Side-chain replacements in a nanobody designed against a Streptomyces CdiI protein

The target was a CdiI immunity protein domain-containing protein from Streptomyces, possibly just one domain of it. The site combined a largely hydrophobic helix near the N-terminus with loops carrying aromatic and charged residues.

Target sequence: MHFGVVVAILYCVQFSRELGESEVERIARMMLEQPFYDLTTEEEYASITAALAEDSWDRDLSWQPHDESSVRDFLRRLLERLDELRPWREPPFRALGLDR

Starting binder, a 126-residue nanobody (VHH): EVQLQASGGGLVQAGGSLRLSCAASGRTDSGFLGAWFRQAPGKEREFVTAIILFMGQPSYTDSVKGRFTISRDNAKNTVYLEMNSLKPEDTAVYYCATSTTPNPEGISRPELYNYWGQGTQVTVSS

The predicted pose of the binder on its target:
């Protein structure tokens, strides 16, 4: 369970007035370019999925303005956008077995 | 439910170097900040440095800037403090701490950190 991925996402959107499509695109691109916690994009995707599977979040999120309902909706749209951007790049060494 | 173990302290001469480690165990998968505080005898605990664990962003108190470097290794759940050009006024017990909740106004406020290590003594002789 990697709820820290959700915390990192919320940190990056805490000053956004609304969690709209421009924020979905920005966060999706950021996660593909520089994954949080040195995780792979697949691990970040799995972490968001696991967080959405919890019926309620027993964590203090009062440090940021977005309510849980809005955050959950944003995370679902983020997963959809990440799916649209597949296939995600893998490190060249693992994908090809060659140094590039 | 996070346990922190600070280590690496000791006695060094002024101008010397030490490297502190803070190893986390237990439920470590939602950490936000790793930090070092220090406390000299008769003084209040003071902020030294912190790092945002998910992106590696450091912050330093002015008196250590340029001499101390914080880093993290998320695979080992460990935060490090490299201390160079040590001065007698750096003498203190060094405590590591973590937060699982961001506080954008309070990285230097010790009451906002959830978990604390026992501390490691650093003594800098002149």
């Amino acid at each position: 369970m990697h709820f820290g991925v959700v915390v990192a996402i919320l940190y990056c959107v805490q000053f956004s007035r609304e969690l709209g499509e421009s924020e979905v695109e920005r966060i999706a691109r950021m996660m593909l370019e520089q994954p949080f916690y040195d995780l792979t994009t697949e691990e970040e995707y799995a972490s968001i999925t696991a967080a959405l599977a919890e019926d309620s979040w027993d964590r203090d999120l009062s440090w940021q303005p977005h309510d849980e309902s809005s955050v959950r909706d944003f995370l679902r749209r983020l997963l959809e956008r990440l799916d649209e951007l597949r296939p995600w790049r893998e490190p060249p060494f693992r994908a090809l077995g060659l140094d590039r | 439910e996070v346990q922190l173990q600070a280590s690496g302290g000791g006695l060094v001469q002024a101008g010397g170097s030490l490297r502190l480690s803070c190893a986390a165990s237990g439920r470590t998968d939602s950490g936000f900040l790793g930090a070092w505080f220090r406390q000299a005898p008769g003084k209040e605990r003071e902020f030294v440095t912190a790092i945002i664990l998910f992106m590696g962003q450091p912050s330093y108190t002015d008196s250590v800037k340029g001499r101390f470097t914080i880093s993290r290794d998320n695979a080992k759940n460990t935060v490090y403090l490299e201390m160079n050009s040590l001065k007698p006024e750096d003498t203190a017990v060094y405590y590591c701490a973590t937060s699982t909740t961001p506080n954008p106004e309070g990285i230097s406020r010790p009451e906002l950190y959830n978990y604390w290590g026992q501390g490691t003594q650093v003594t800098v002789s002149s």

Numbering runs sequentially along each chain, not by an antibody scheme. Binding was never measured, so every structure and outcome here is a computed prediction.

At the start, the binder's F54 in CDR2 lay against target A8, Y11, F36 and Y37, with a backbone hydrogen bond to Y37. Binder F32 in CDR1 and P102 in CDR3 also touched Y11, while framework R72 formed a salt bridge with target D38. Each variant was made from, and compared with, the best design so far.

The first variant, T101Y in CDR3, sent computed binding sharply down. Threonine had rested against target W63, and with tyrosine no reliable pose emerged. The bigger ring may not have fitted there.

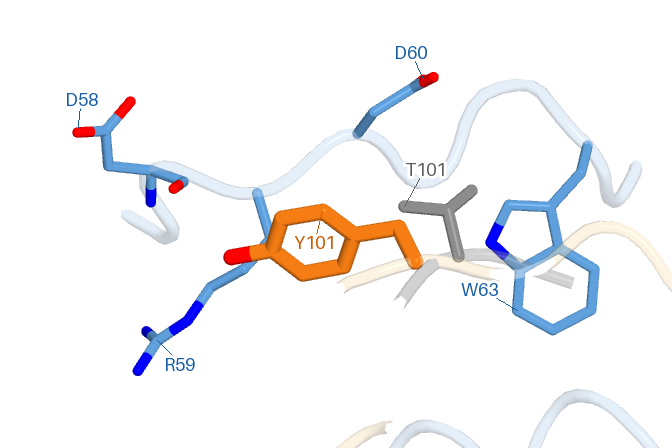
T101Y laid onto the earlier design's pose near target D58, R59, D60 and W63, with the old side chain gray, the new one orange and target residues blue. Each close-up shows one of several predicted models, with close polar atoms joined by dashes; only those that persist from model to model count as bonds in the text.

With L53H in CDR2, the modelled interface deteriorated badly. Leucine had only grazed target Y37, yet histidine left the binder without a dependable placement. So faint a contact does not explain this, though leucine may have supported the loop holding F54.

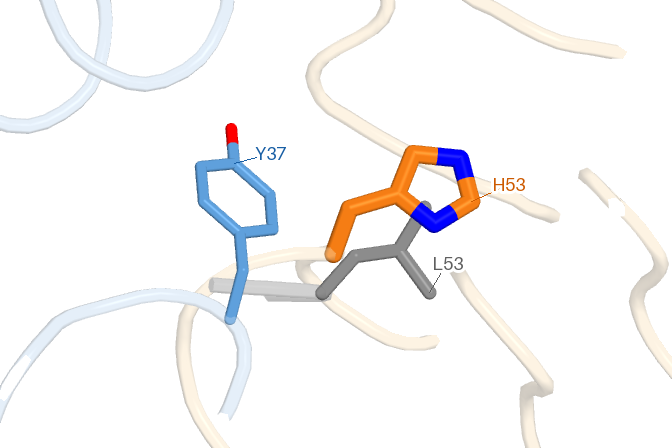
L53H beside target Y37.

P58T, also in CDR2, raised computed binding and was kept. Neither proline nor threonine held steady contact with the target, but binder D29 gained a hydrogen bond to the backbone of target H2. Any benefit was presumably indirect, perhaps through loop flexibility.

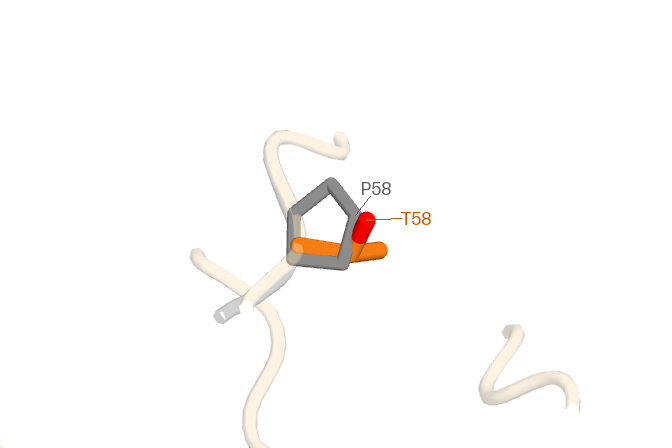
P58T, with no target residue near enough to draw.

G31D, F54M and P102F were tried together, and the modelled interface became far worse. Binder G31 had made a backbone hydrogen bond to target Y37, F54 had sat between the helix and F36 and Y37, and P102 had touched Y11 and W63. The variant had no convincing pose, and blame could not be assigned to any one replacement.

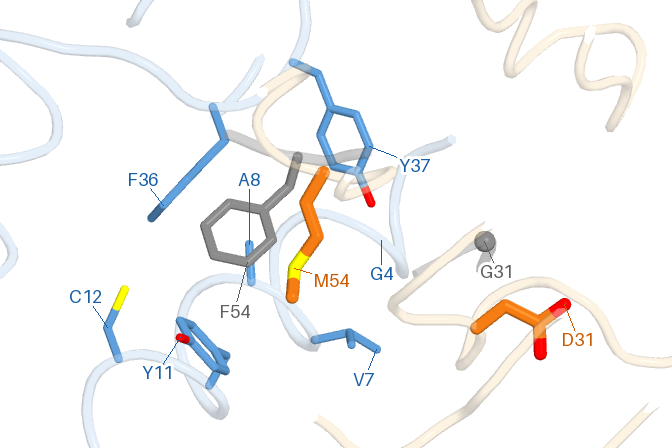
F54M and G31D with target G4, V7, A8, Y11, C12, F36 and Y37.

Combining D29F, F32Y and T100R drove computed binding far down. Binder D29 had hydrogen-bonded to the target's N-terminal backbone and paired with R59, F32 had leaned on Y11, and T100 had brushed V7. No trustworthy pose remained. Phenylalanine cannot replace a salt bridge, but either of the other replacements might also have been responsible.

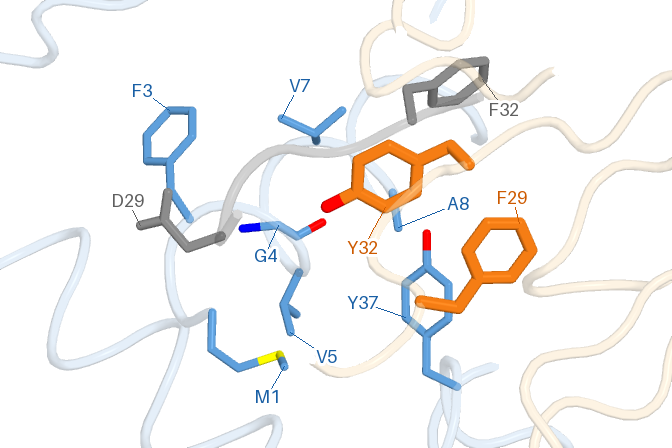
F32Y and D29F with target M1, F3, G4, V5, V7, A8 and Y37.

T101Y was then tried on the design carrying P58T, and the modelled interface deteriorated greatly. Threonine had packed against target D60 and W63. Tyrosine touched and hydrogen-bonded to D60 but left W63. Both tests suggested that the small residue suited this spot better, even when the large one found a polar partner.

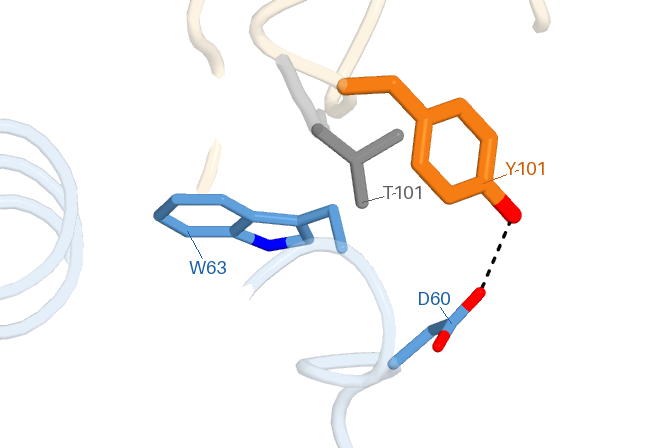
T101Y beside target D60 and W63.

The next variant combined L33Y, G56K and P104E, one in each CDR, and computed binding went up. None of the old residues had engaged the target steadily. Now binder Y33 and E104 each packed against and hydrogen-bonded to target Y11, while K56 formed a salt bridge with D38. A tyrosine offers both a ring and a hydroxyl, so partners that combine packing with hydrogen bonding plausibly suited Y11.

Elsewhere, binder F32 reached target V7 and W63, and N74 bonded to the Y37 backbone, while D29 lost its bonds to H2 and G4, and G31 its bond to Y37. All three replacements were carried forward, with the gain belonging to the set.

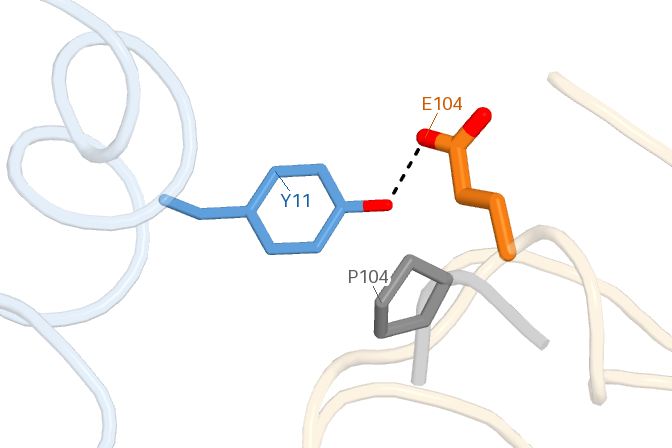
P104E beside target Y11, with the old binder laid onto the new pose.

The modelled interface improved with G31R in CDR1, which joined the best design so far. Glycine had by then only skimmed target Y37, and arginine found no lasting partner, so the contacts did not account for the gain.

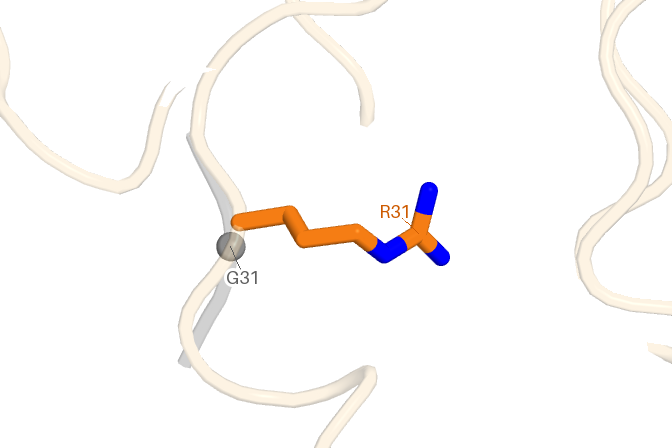
G31R, with no target residue close enough to show.

M55G in CDR2 brought a steep fall in computed binding. Methionine had lightly touched target C12, M30 and F36, and with glycine the binder could not be placed with confidence. Removing the side chain may have stripped hydrophobic cover or loosened the backbone next to F54.

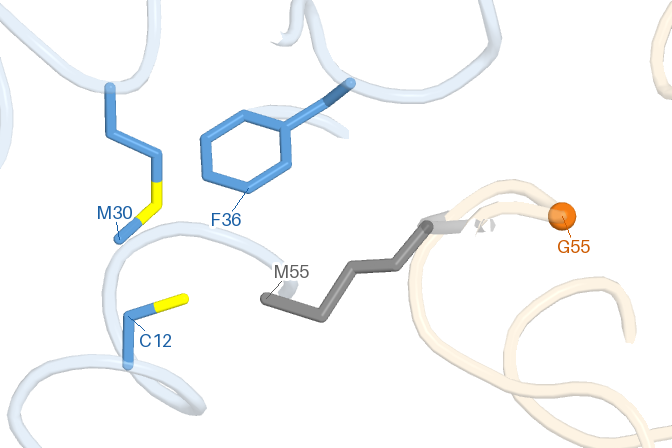
M55G laid onto the earlier design's pose near target C12, M30 and F36.

Under F54V, the modelled interface deteriorated severely. Valine still touched target A8, F36 and Y37, but lost phenylalanine's contact with Y11 and the backbone hydrogen bond to Y37. Binder Y33 also let go of Y11, and F32 of W63, although M55 and T101 picked up contacts with Y11 and W63 respectively. Valine was probably too short to span this patch.

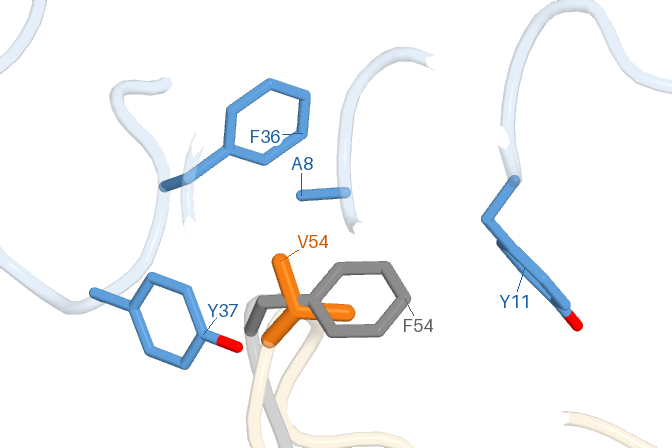
F54V among target A8, Y11, F36 and Y37.

F54W lowered computed binding by a wide margin. Tryptophan kept the same partners as phenylalanine and the backbone bond, but the pose shifted. Binder Y33 came off target Y11, and N74 lost its bond to the Y37 backbone. The larger ring seemed to fit only by displacing the rest of the binder.

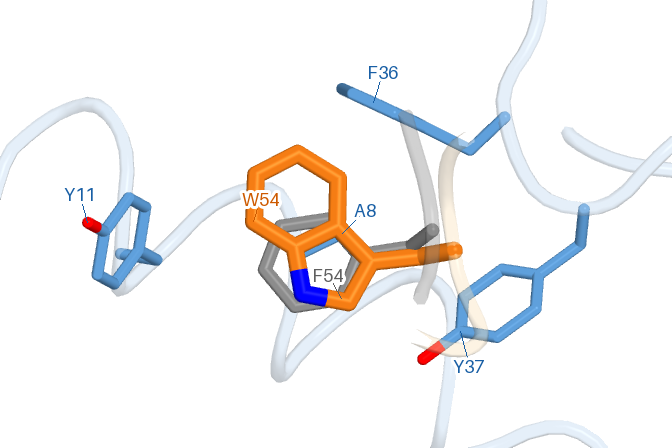
F54W among target A8, Y11, F36 and Y37.

With I52L, M55P and Q57K together in CDR2, the modelled interface got much worse. Binder I52 had packed against target Y11, M55 had grazed C12, M30 and F36, and Q57 had had no regular partner. No credible pose was found. Proline could have distorted the loop beside F54, but its effect was not isolated.

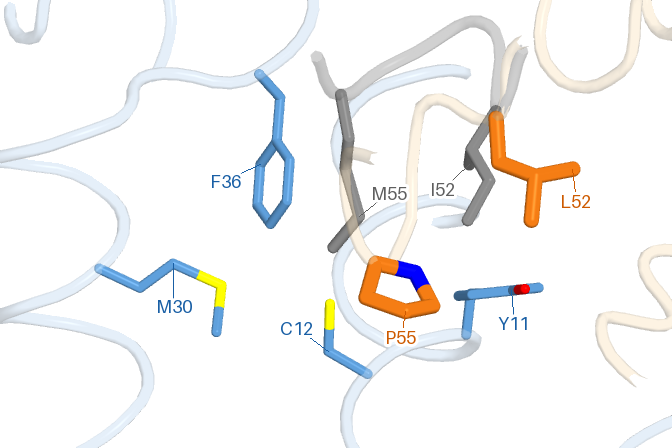
M55P and I52L laid onto the earlier design's pose near target Y11, C12, M30 and F36.

Computed binding went down with E104S in CDR3. Glutamate had packed against and hydrogen-bonded to target Y11, whereas serine scarcely reached it. Binder D29 also lost its salt bridge with R59. Being polar was apparently not enough without glutamate's length or charge.

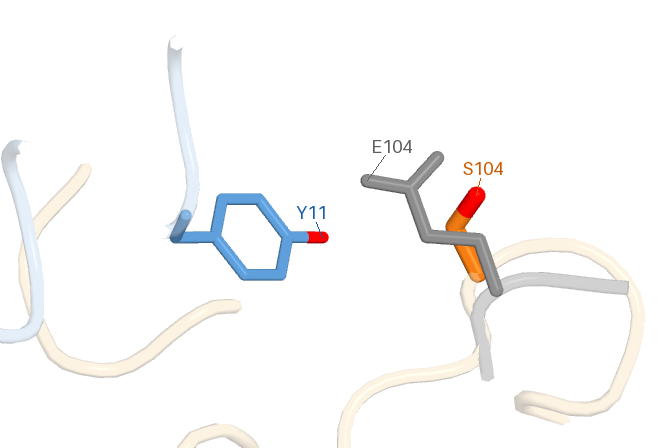
E104S beside target Y11.

F32L in CDR1 left the modelled interface about as good as before and was not adopted. Phenylalanine had touched target V7, Y11 and W63, while leucine retained only Y11. An aromatic ring therefore seemed dispensable at this position.

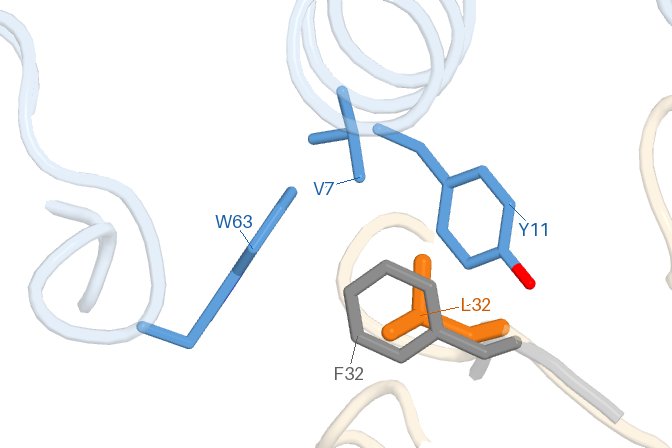
F32L with target V7, Y11 and W63.

Its neighbor was changed by Y33F, and computed binding dropped steeply. Phenylalanine still packed against target Y11, but could not make tyrosine's hydrogen bond, and the binder took a different pose. Since only a hydroxyl had been removed, that group probably helped set the binder's orientation.

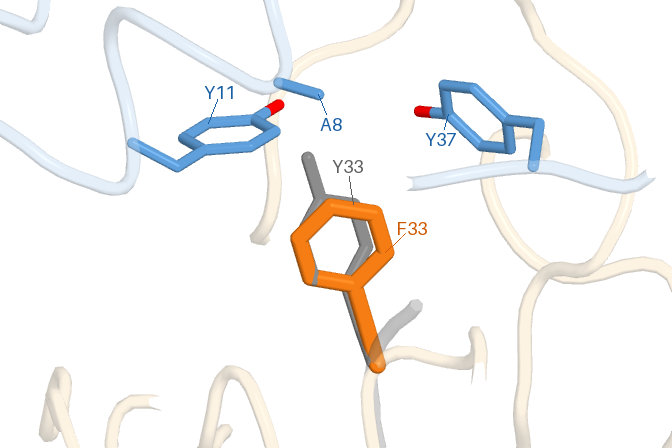
Y33F with target A8, Y11 and Y37, with the old binder laid onto the new pose.

F32I improved the modelled interface and was carried forward. Isoleucine kept phenylalanine's contacts with target V7, Y11 and W63, and binder D29 gained packing against F3. Leucine has the same size yet gave no gain, so isoleucine's branching close to the backbone may have made the better fit.

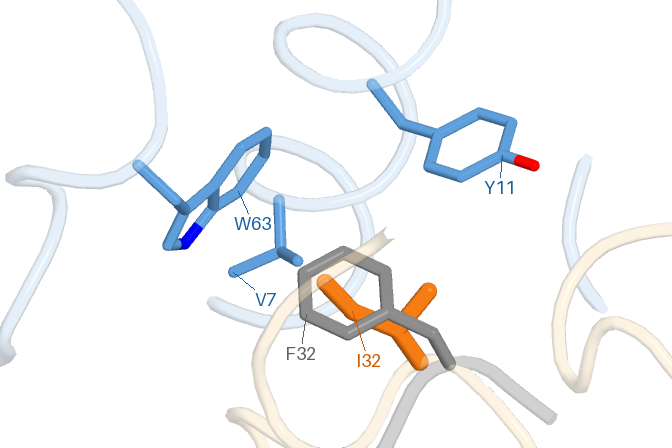
F32I with target V7, Y11 and W63.

F54M, this time alone, reduced computed binding. Methionine preserved phenylalanine's partners and the backbone bond to target Y37, and binder M55 gained contact with Y11. However, Y33 lost its hydrogen bond to Y11, and E104 its packing there. Valine and tryptophan had broken that same Y33 bond, suggesting that phenylalanine's shape kept the surrounding residues aligned on Y11.

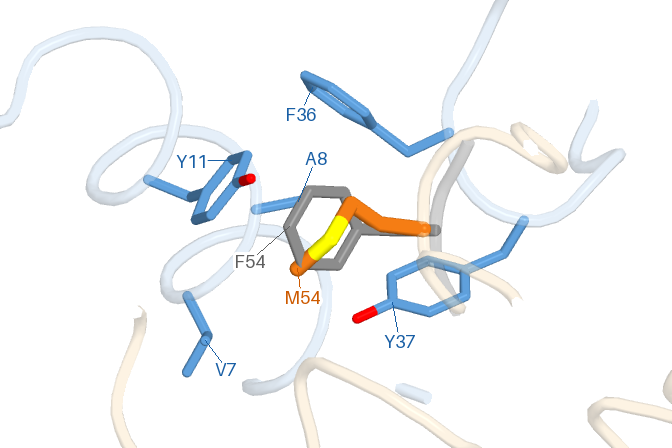
F54M among target V7, A8, Y11, F36 and Y37.

With Y33M, the modelled interface deteriorated. Methionine kept neither the packing nor the hydrogen bond with target Y11, although binder T101 gained contact with W63. As with phenylalanine, a hydrophobic side chain did not seem able to stand in for tyrosine. Why methionine cost less was unclear from the contacts.

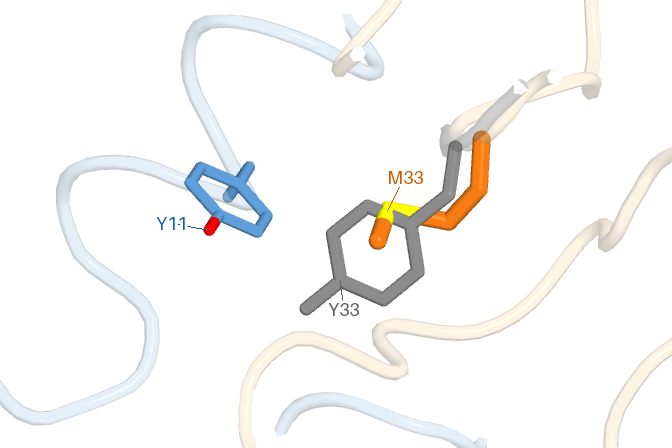
Y33M beside target Y11.

The best design overall carried G31R, F32I, L33Y, G56K, P58T and P104E. Its computed binding was far above that of the start, and its interface was predicted with confidence.

Final sequence: EVQLQASGGGLVQAGGSLRLSCAASGRTDSRIYGAWFRQAPGKEREFVTAIILFMKQTSYTDSVKGRFTISRDNAKNTVYLEMNSLKPEDTAVYYCATSTTPNEEGISRPELYNYWGQGTQVTVSS

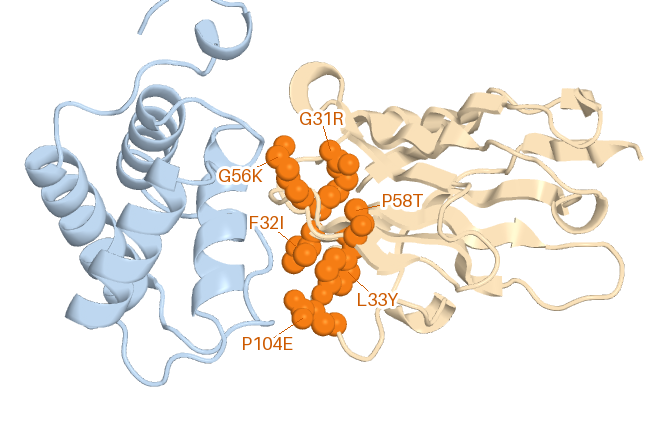
The whole final complex, with the target pale blue, the binder pale orange and side chains that differ from the start as orange spheres.

The predictions favored a binder built around target Y11, surrounded by binder I32, Y33, I52, F54, P102 and E104. Position 54 did best as phenylalanine, which also covered target A8, F36 and Y37 and paired with the Y37 backbone. Position 33 called for tyrosine with its hydroxyl, position 104 for a long hydrogen-bond acceptor such as glutamate, and position 32 for isoleucine against V7, Y11 and W63. Around this core, binder K56 and R72 paired with target D38, R27 with D58 and D29 with R59, although R27 also sat near the like-charged R59. R31 and T58 helped without steady contact.

The predictions argued against valine, tryptophan or methionine at binder position 54, dropping the hydroxyl at 33, shortening 104 to serine, tyrosine at 101, and histidine at 53 or glycine at 55, where even light contacts concealed a strong sensitivity to replacement.